A tryptophan immediately before the Cys-Gln-Pro-Cys motif was the most distinctive residue of the site on the target, thioredoxin. Its indole ring offered a broad nonpolar face and a hydrogen bond donor to the starting design, a minibinder of 67 residues. Binding was never measured, and all structures and outcomes described here were computed predictions.

Target sequence: MSEDQQAYHVVCPHCQATNRVPAARLSAAPNCGKCSKPILTGTPHELNAQTVNKVIQKNDVLTIVDFWASWCQPCLMMAPEFKTAASQLPQVVFAKVQTDKYEQAAAPYNIRSLPTMVAFRNGKEVARQSGALPSNQIVQWVQSLKA

Starting binder sequence: QYSEEEVRRWLEEKLAEYRQIAREQGFSAEKIESVARFFRRQAPYMQDPPEGHADALRRAFLDRLRQ

Here is the predicted structure of the unmutated complex.
């Protein structure tokens, strides 16, 4: 199958519908086919206990999840850096799980320290990074996973 | 890096401090203990050195009392 015929499944952050997005459209801020709101907008999305597993399992696109908590000072410092990295990589899904708000959401992923970013592809963890990073290092790390 | 027991001991020391602050601010013992139990459940995520979290933890504890 050629790249032109490859489509990626992307869960809408607004209504949770699974969308089929052609590879050529991943960076074009496509609209959700169900709710018409834009998806893949280069902004991190909050996940909760009901949505985190669906996003991780259903997304075919590279998905970076920041596990964080309000009591975690390095997490608070990294938040703007994570947002900046997301804006530079709109074809990658950036998402966040707040462990002190959604206590059961992180349990399947064996998170031992915060912040921890975990990268998923095709429902499988492919990498993780513990500790806060500035945006340029987040971008470099994520780009190393696309190769 | 800290063992789970070292983290738990450190956390209980901090929670004792925060409970005293909360009592001085007039929060009920029932609410204070409910919030303390919540933060005890966060201990598994604190296995890197937790001292760097102390100021944010205090703020988060007191903020949750107001909810």
């Amino acid at each position: 199958m050629s790249e032109d015929q490859q489509a990626y499944h992307v869960v809408c952050p607004h209504c949770q519908a699974t969308n089929r997005v052609p590879a050529a459209r991943l960076s074009a801020a496509p609209n959700c086919g169900k709710c018409s709101k834009p998806i893949l907008t280069g902004t991190p999305h909050e996940l909760n206990a009901q949505t985190v597993n669906k996003v991780i399992q259903k997304n075919d696109v590279l998905t970076i999840v920041d596990f964080w908590a309000s009591w975690c000072q390095p997490c608070l410092m990294m938040a703007p850096e994570f947002k900046t990295a997301a804006s530079q990589l709109p074809q990658v899904v950036f998402a966040k799980v707040q462990t002190d708000k959604y206590e059961q959401a992180a349990a399947p992923y064996n998170i031992r320290s915060l912040p921890t970013m975990v990268a998923f592809r095709n429902g499988k963890e492919v990498a993780r990074q513990s500790g806060a990073l500035p945006s340029n290092q987040i971008v470099q790390w994520v780009q190393s996973l696309k190769a | 890096q800290y063992s789970e027991e070292e983290v738990r001991r450190w956390l209980e020391e901090k929670l004792a401090e925060y409970r005293q602050i909360a009592r001085e601010q007039g929060f009920s013992a029932e609410k204070i203990e409910s919030v303390a139990r919540f933060f005890r459940r966060q201990a598994p995520y604190m296995q890197d050195p937790p001292e760097g979290h102390a100021d944010a933890l205090r703020r988060a504890f007191l903020d949750r009392l107001r909810q």

In the starting model, binder residues Phe39, Gln42 and Tyr45 of helix 2, Met46 of the following loop, and His53, Ala56, Leu57 and Ala60 of helix 3 surrounded this tryptophan, Trp71. Binder Arg41 formed a salt bridge with target Glu103, and the loop met target Arg112 and Ser113. Each mutant was made from, and compared with, the best binder design so far, termed the incumbent.

The first mutant, E4D/D48S/A60P, ranked far lower than the starting design and could not be placed on the target with confidence. Glu4 in helix 1 had made no lasting contact, whereas loop residue Asp48 had hydrogen bonded to target Ser113 and Ala60 had rested on target Trp71. Proline may have distorted helix 3, although its effect was not isolated.

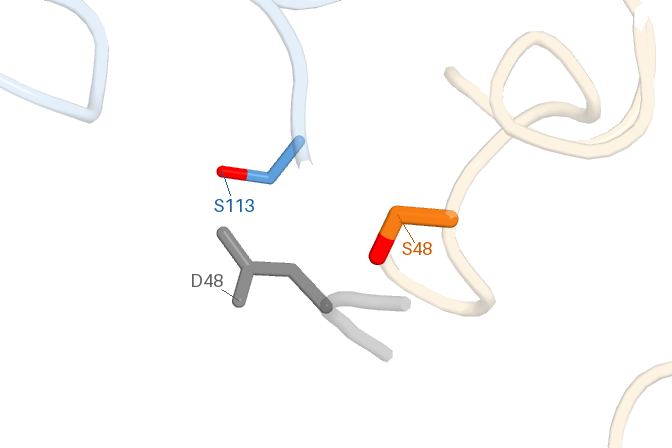
D48S near target Ser113, overlaid on the earlier pose, with the old side chain in gray, the new in orange and the target in blue. Throughout, dashed lines are the polar contacts of just the one model drawn; the discussion ignores those that don't recur across predictions.

R64L, in helix 3, was expected to be a much weaker binder. Arg64 had only grazed target Asp100, yet the mutant had no reliable binding mode. So marginal a contact did not readily explain the result, though attraction between the opposite charges may have contributed.

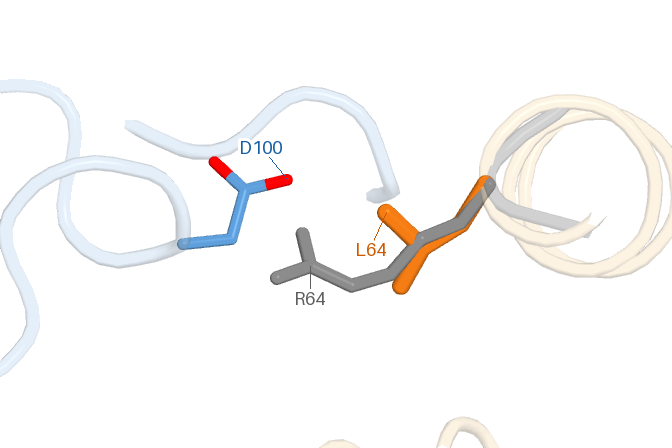
R64L beside target Asp100, superimposed on the earlier pose.

The combination F38L/R41K/A60V was computed to be highly unfavorable, leaving the complex poorly defined. In helix 2, Phe38 had lain against target Asp100 and Glu103, and Arg41 had paired with the latter. Lysine kept the charge with less reach, while valine put a branched side chain beside target Trp71. Any of the three could have been responsible.

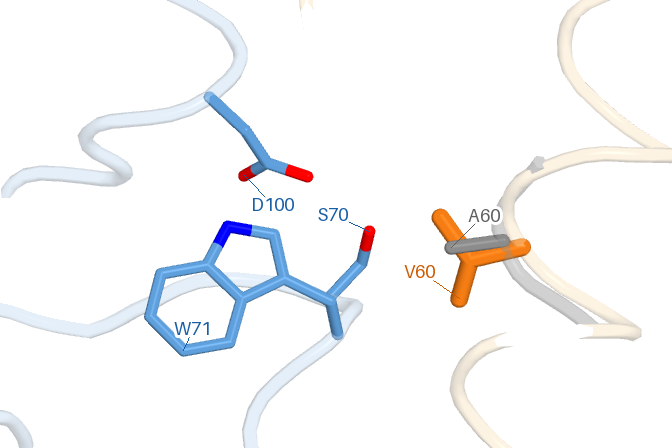
A60V with target Ser70, Trp71 and Asp100, laid onto the earlier pose.

M46F/D48G/H53S ranked far below the incumbent, with no dependable placement. Met46 had touched target Trp71, Asp48 had bonded to target Ser113, and His53 had covered target Trp71, Cys72 and Pro74. Adding a rigid ring while trimming two contacting side chains plausibly spoiled the fit.

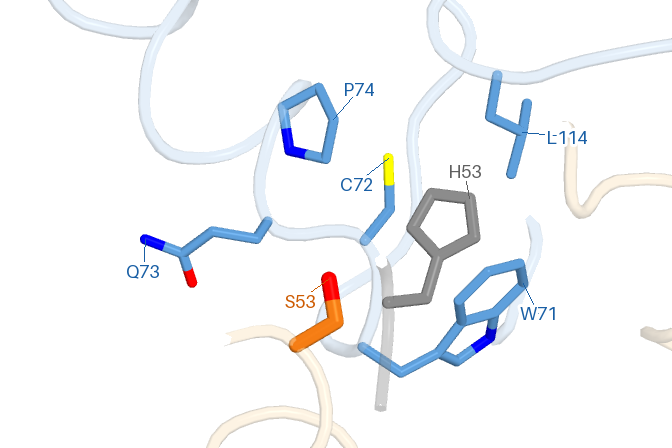
H53S with target Trp71, Cys72, Gln73, Pro74 and Leu114.

G52Q ranked higher and became the incumbent. Gly52 in helix 3 had scarcely reached target Gln73, whereas glutamine packed against target Pro74. Binder His53 gained a hydrogen bond to the backbone of target Gln73, and binder Tyr45 and Ala60 met target Arg112 and Ser70, respectively. Binder Gln42, however, lost its contacts with target Thr99 and Asp100. The new packing, and glutamine's greater helix propensity, probably outweighed that loss.

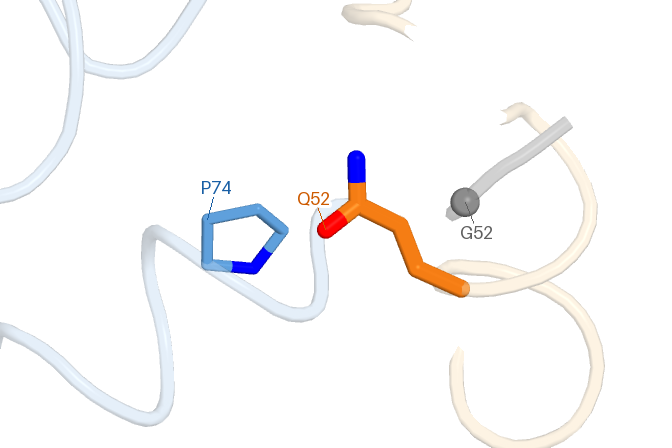
G52Q beside target Pro74.

A36V/Q47H/H53N was computed to be favorable and was carried forward. Position 36 in helix 2 made no steady target contact before or after. In the loop, Gln47 had by then only skimmed the target, while His47 packed against target Arg112 and hydrogen bonded to it, including backbone to backbone. Asn53 gave up target Cys72 and Pro74 but kept Trp71 and the Gln73 backbone bond. Binder Gln42 also recovered its lost contacts. The gain could not be assigned to one change.

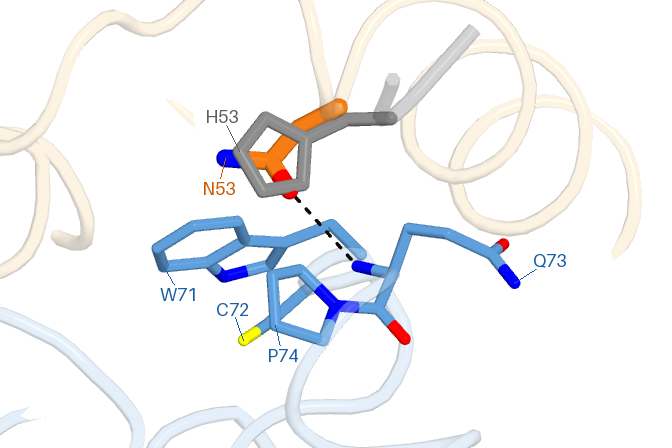
H53N with target Trp71, Cys72, Gln73 and Pro74.

With F38A, the design was expected to be a stronger binder, and it replaced the incumbent. The phenyl ring had lain against target Asp100 and Glu103, whereas alanine merely brushed Glu103. Binder Arg64 gained a hydrogen bond to the backbone of target Asp100, although the binder loop lost the His47 backbone bond and the Asp48 packing. A large nonpolar ring was probably a poor neighbor for two carboxylates, which prefer water or polar partners.

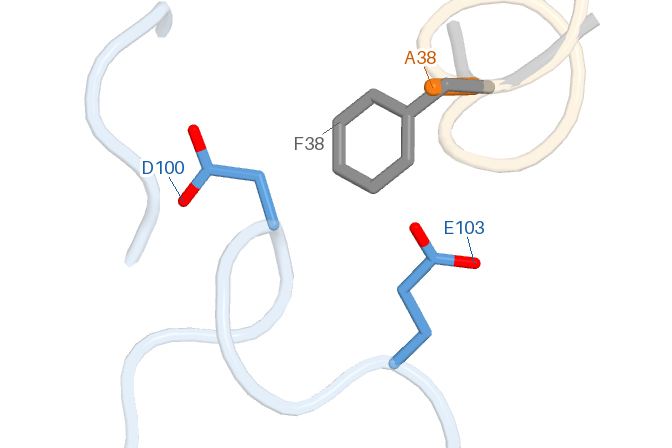
F38A beside target Asp100 and Glu103.

I21F/Y45R/N53S ranked far lower and yielded no convincing complex. Ile21 in helix 1 had lain outside the interface, but Tyr45 had nestled among target Trp71, Thr99, Ala106, Ile111 and Leu114. Arginine would bring a charge into this largely nonpolar pocket, and serine might not reach the target Gln73 backbone as Asn53 had. These possible costs were not separated.

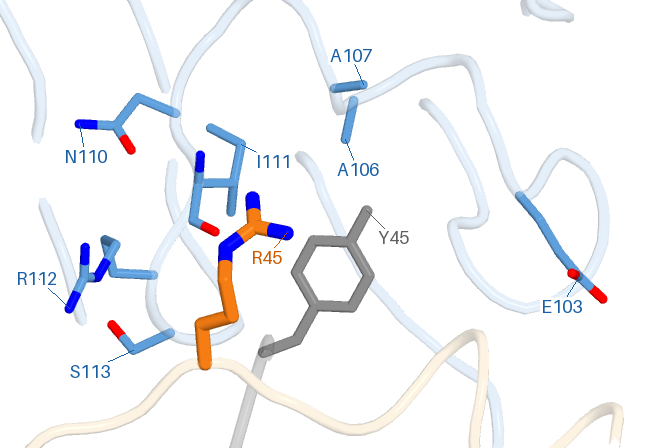
Y45R on the earlier pose, with target residues including Ala106, Ile111 and Arg112.

P44K/D48E/P49S ranked higher, and all three changes were kept. Position 44 in helix 2 remained in glancing contact with target Arg112, loop position 48 still only brushed target Ser113, and position 49 had no steady partner. The contacts did not explain the gain; removing two prolines may have relaxed the backbone around binder Tyr45.

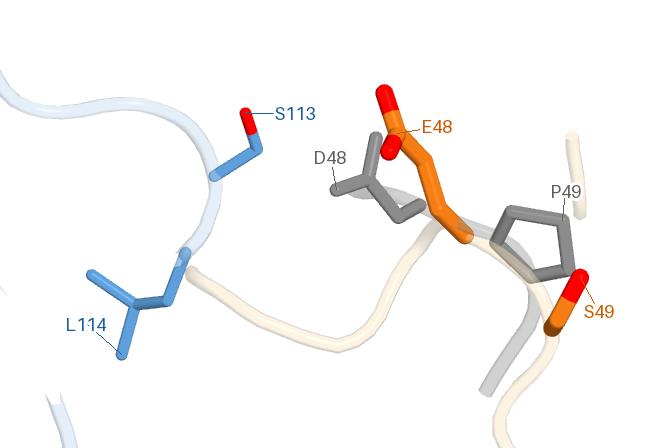
D48E and P49S near target Ser113 and Leu114.

On its own, Y45R was computed to be strongly unfavorable. The tyrosine had packed against target Trp71, Thr99, Ile111 and Leu114 in the incumbent, and with arginine the binder had no clear orientation. This one change was thus enough to disrupt the modelled interface, presumably because a flexible, charged side chain could not stand in for a ring.

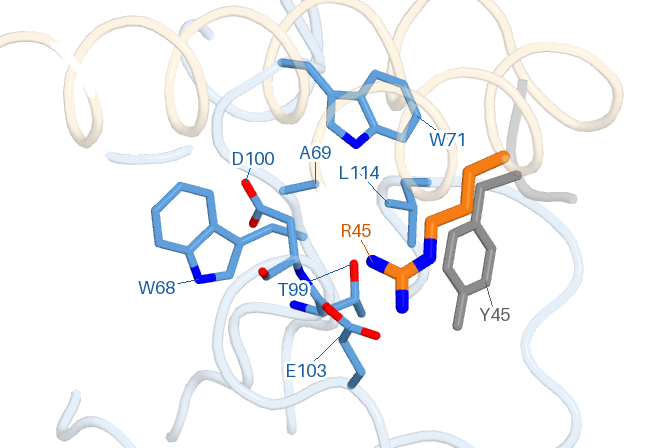
Y45R overlaid on the earlier pose, with target residues including Trp71, Thr99 and Leu114.

R41M was expected to be a weaker binder. Methionine still lay against target Glu103 but could not form the salt bridge that arginine had made. The complex persisted, which suggested that the charge pair helped without being essential to the binding mode.

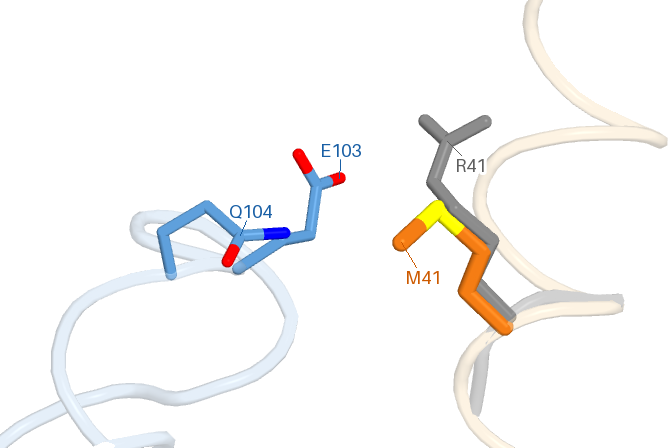
R41M beside target Glu103 and Gln104.

The mutant F39N/L57V/R64K ranked far lower, and its position on the target was uncertain. Phe39 and Leu57 had pressed on target Trp71 from helices 2 and 3, while Arg64 had bonded to the backbone of target Asp100. Smaller side chains probably left the indole less well covered, and lysine may have missed the backbone bond.

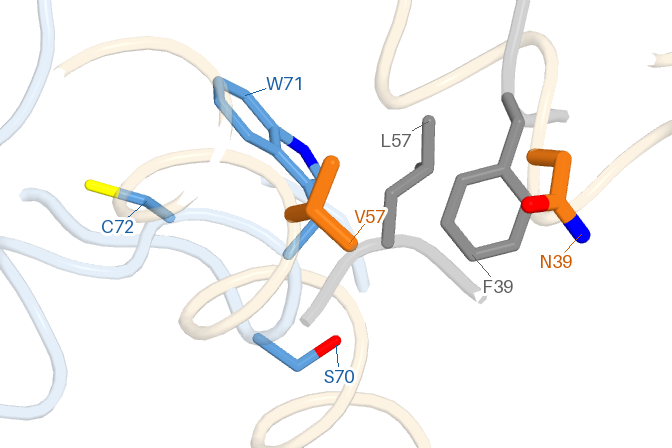
F39N and L57V on the earlier pose, with target Ser70, Trp71 and Cys72.

For Y45E/Q52M/A60S, the expectation was a much weaker binder, with no trustworthy docking geometry. Glutamate placed a charge where Tyr45 had filled the pocket, methionine replaced the glutamine on target Pro74, and serine added a hydroxyl where Ala60 had met target Ser70 and Trp71. The cost of burying a carboxylate was a likely but unproven cause.

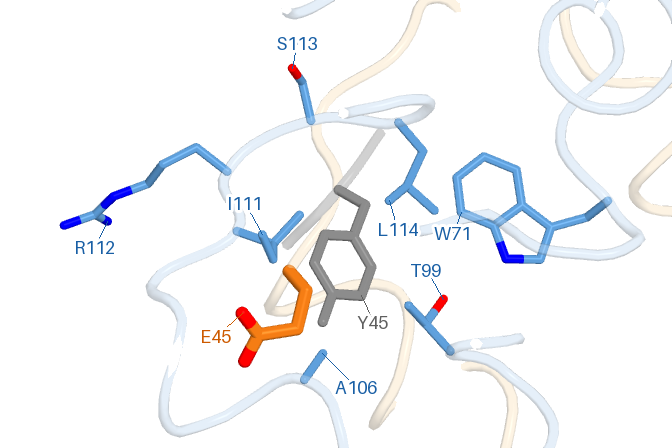
Y45E laid onto the earlier pose, with target residues including Trp71, Ile111 and Leu114.

K44Y/Y45F/A60R was computed to be very unfavorable and gave no well-defined complex. Lys44 had been peripheral, and phenylalanine preserved the ring of Tyr45, but arginine was far larger than the alanine lying against target Ser70 and Trp71. Because crowding there could account for the result, the value of the tyrosine hydroxyl remained unresolved.

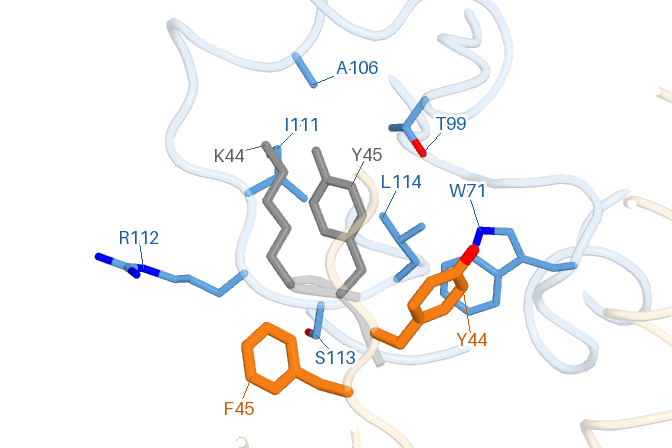
Y45F and K44Y on the earlier pose, with target residues including Trp71, Thr99 and Arg112.

Y45M ranked far below the incumbent. Methionine kept contact with target Trp71, Ile111 and Leu114 and added Arg112, but it no longer reached Thr99, and binder Gln42 lost its hydrogen bonds to that threonine. Nonpolar character alone appeared insufficient; the tyrosine may have both filled the pocket and supported the adjacent polar contacts.

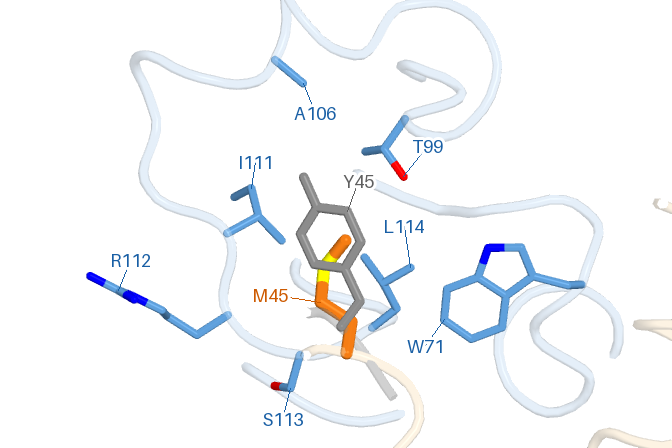
Y45M among target residues including Trp71, Thr99, Ile111 and Leu114.

The single change K44M was computed to be highly unfavorable. Both lysine and methionine made only marginal contact with target Arg112, and no other contact was gained or lost, so the interface offered no explanation.

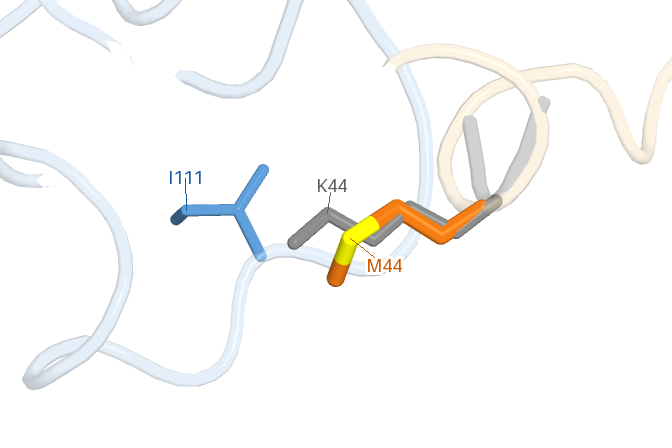
K44M near target Ile111.

Y45R/E48V/A60P was expected to be a far weaker binder and could not be positioned reliably. Glu48 had hardly touched target Ser113, whereas Tyr45 and Ala60 had both flanked target Trp71. Y45R had already been disruptive alone, so any further cost from valine in the loop or proline in helix 3 could not be judged.

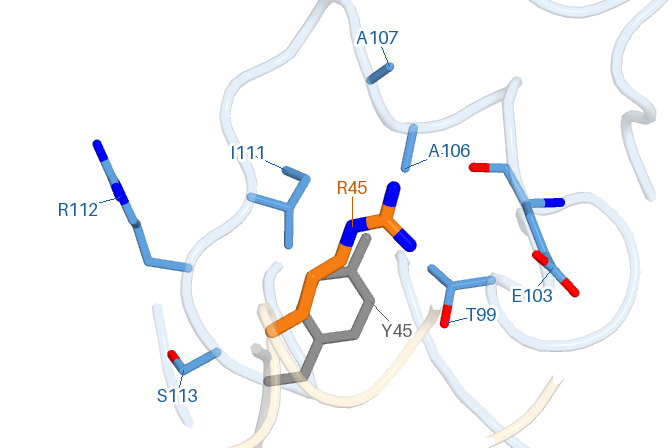
Y45R superimposed on the earlier pose, with target residues including Thr99, Ala106 and Ile111.

R41L/K44A/A56V ranked much lower, without a settled binding mode. Leucine could not preserve the salt bridge to target Glu103, alanine removed the peripheral lysine, and valine enlarged a helix 3 residue lying against target Trp71. Neutral replacements at 41 and 44 had each been unfavorable alone, so several costs may have combined.

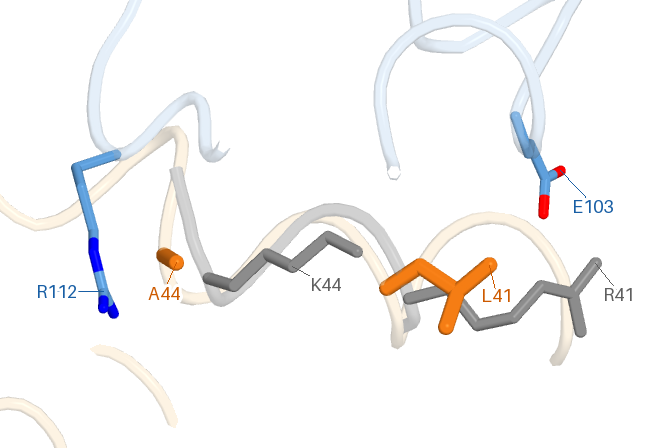
R41L and K44A on the earlier pose, with target Glu103 and Arg112.

F39Y/Y45W/L57F was computed to be strongly unfavorable, and the arrangement of the two chains was uncertain. All three original side chains had packed against target Trp71, and each replacement was larger. The space around the indole probably could not accommodate so much added bulk at once.

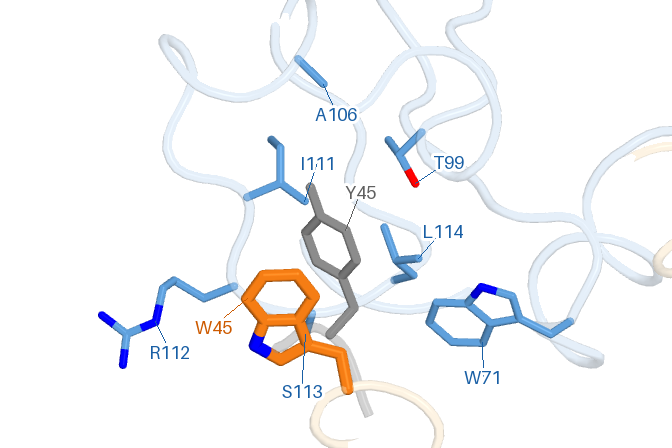
Y45W with target residues including Trp71, Thr99, Ile111 and Leu114.

The best design overall was G52Q/A36V/Q47H/H53N/F38A/P44K/D48E/P49S. It ranked far higher than the starting design, and its interface was predicted with confidence.

Final binder sequence: QYSEEEVRRWLEEKLAEYRQIAREQGFSAEKIESVVRAFRRQAKYMHESPEQNADALRRAFLDRLRQ

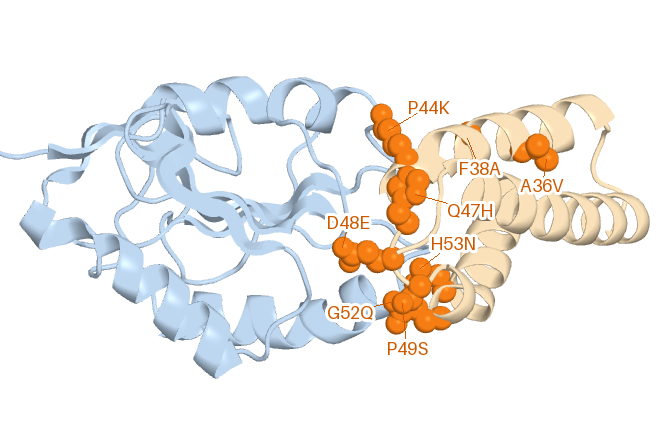
The final complex, with the target in pale blue, the binder in pale orange and side chains that differ from the start as orange spheres.

Taken together, the predictions favored a binder that enclosed target Trp71 closely, with nonpolar Phe39, Met46 and Leu57 and small alanines at 56 and 60, although these positions were varied only in combination. Binder Tyr45 had the clearest support, spanning target Trp71, Thr99, Ile111 and Leu114 in a way that neither arginine nor methionine could replace. Around this core, the preferred binder side chains were polar: Arg41 paired with target Glu103, Gln42 bonded to target Trp71 and Thr99, Gln52 lay on target Pro74, and Asn53 and Arg64 bonded to the target backbone at Gln73 and Asp100, respectively. Alanine was preferred to phenylalanine at binder position 38, opposite the acidic patch, and lysine to methionine at 44, for reasons that remained unclear.

The predictions argued against a charge at binder position 45 and against nonpolar replacements for Arg41 or Arg64. Less certainly, they also disfavored proline within helix 3 and either enlarging or trimming the nonpolar side chains around the target's tryptophan.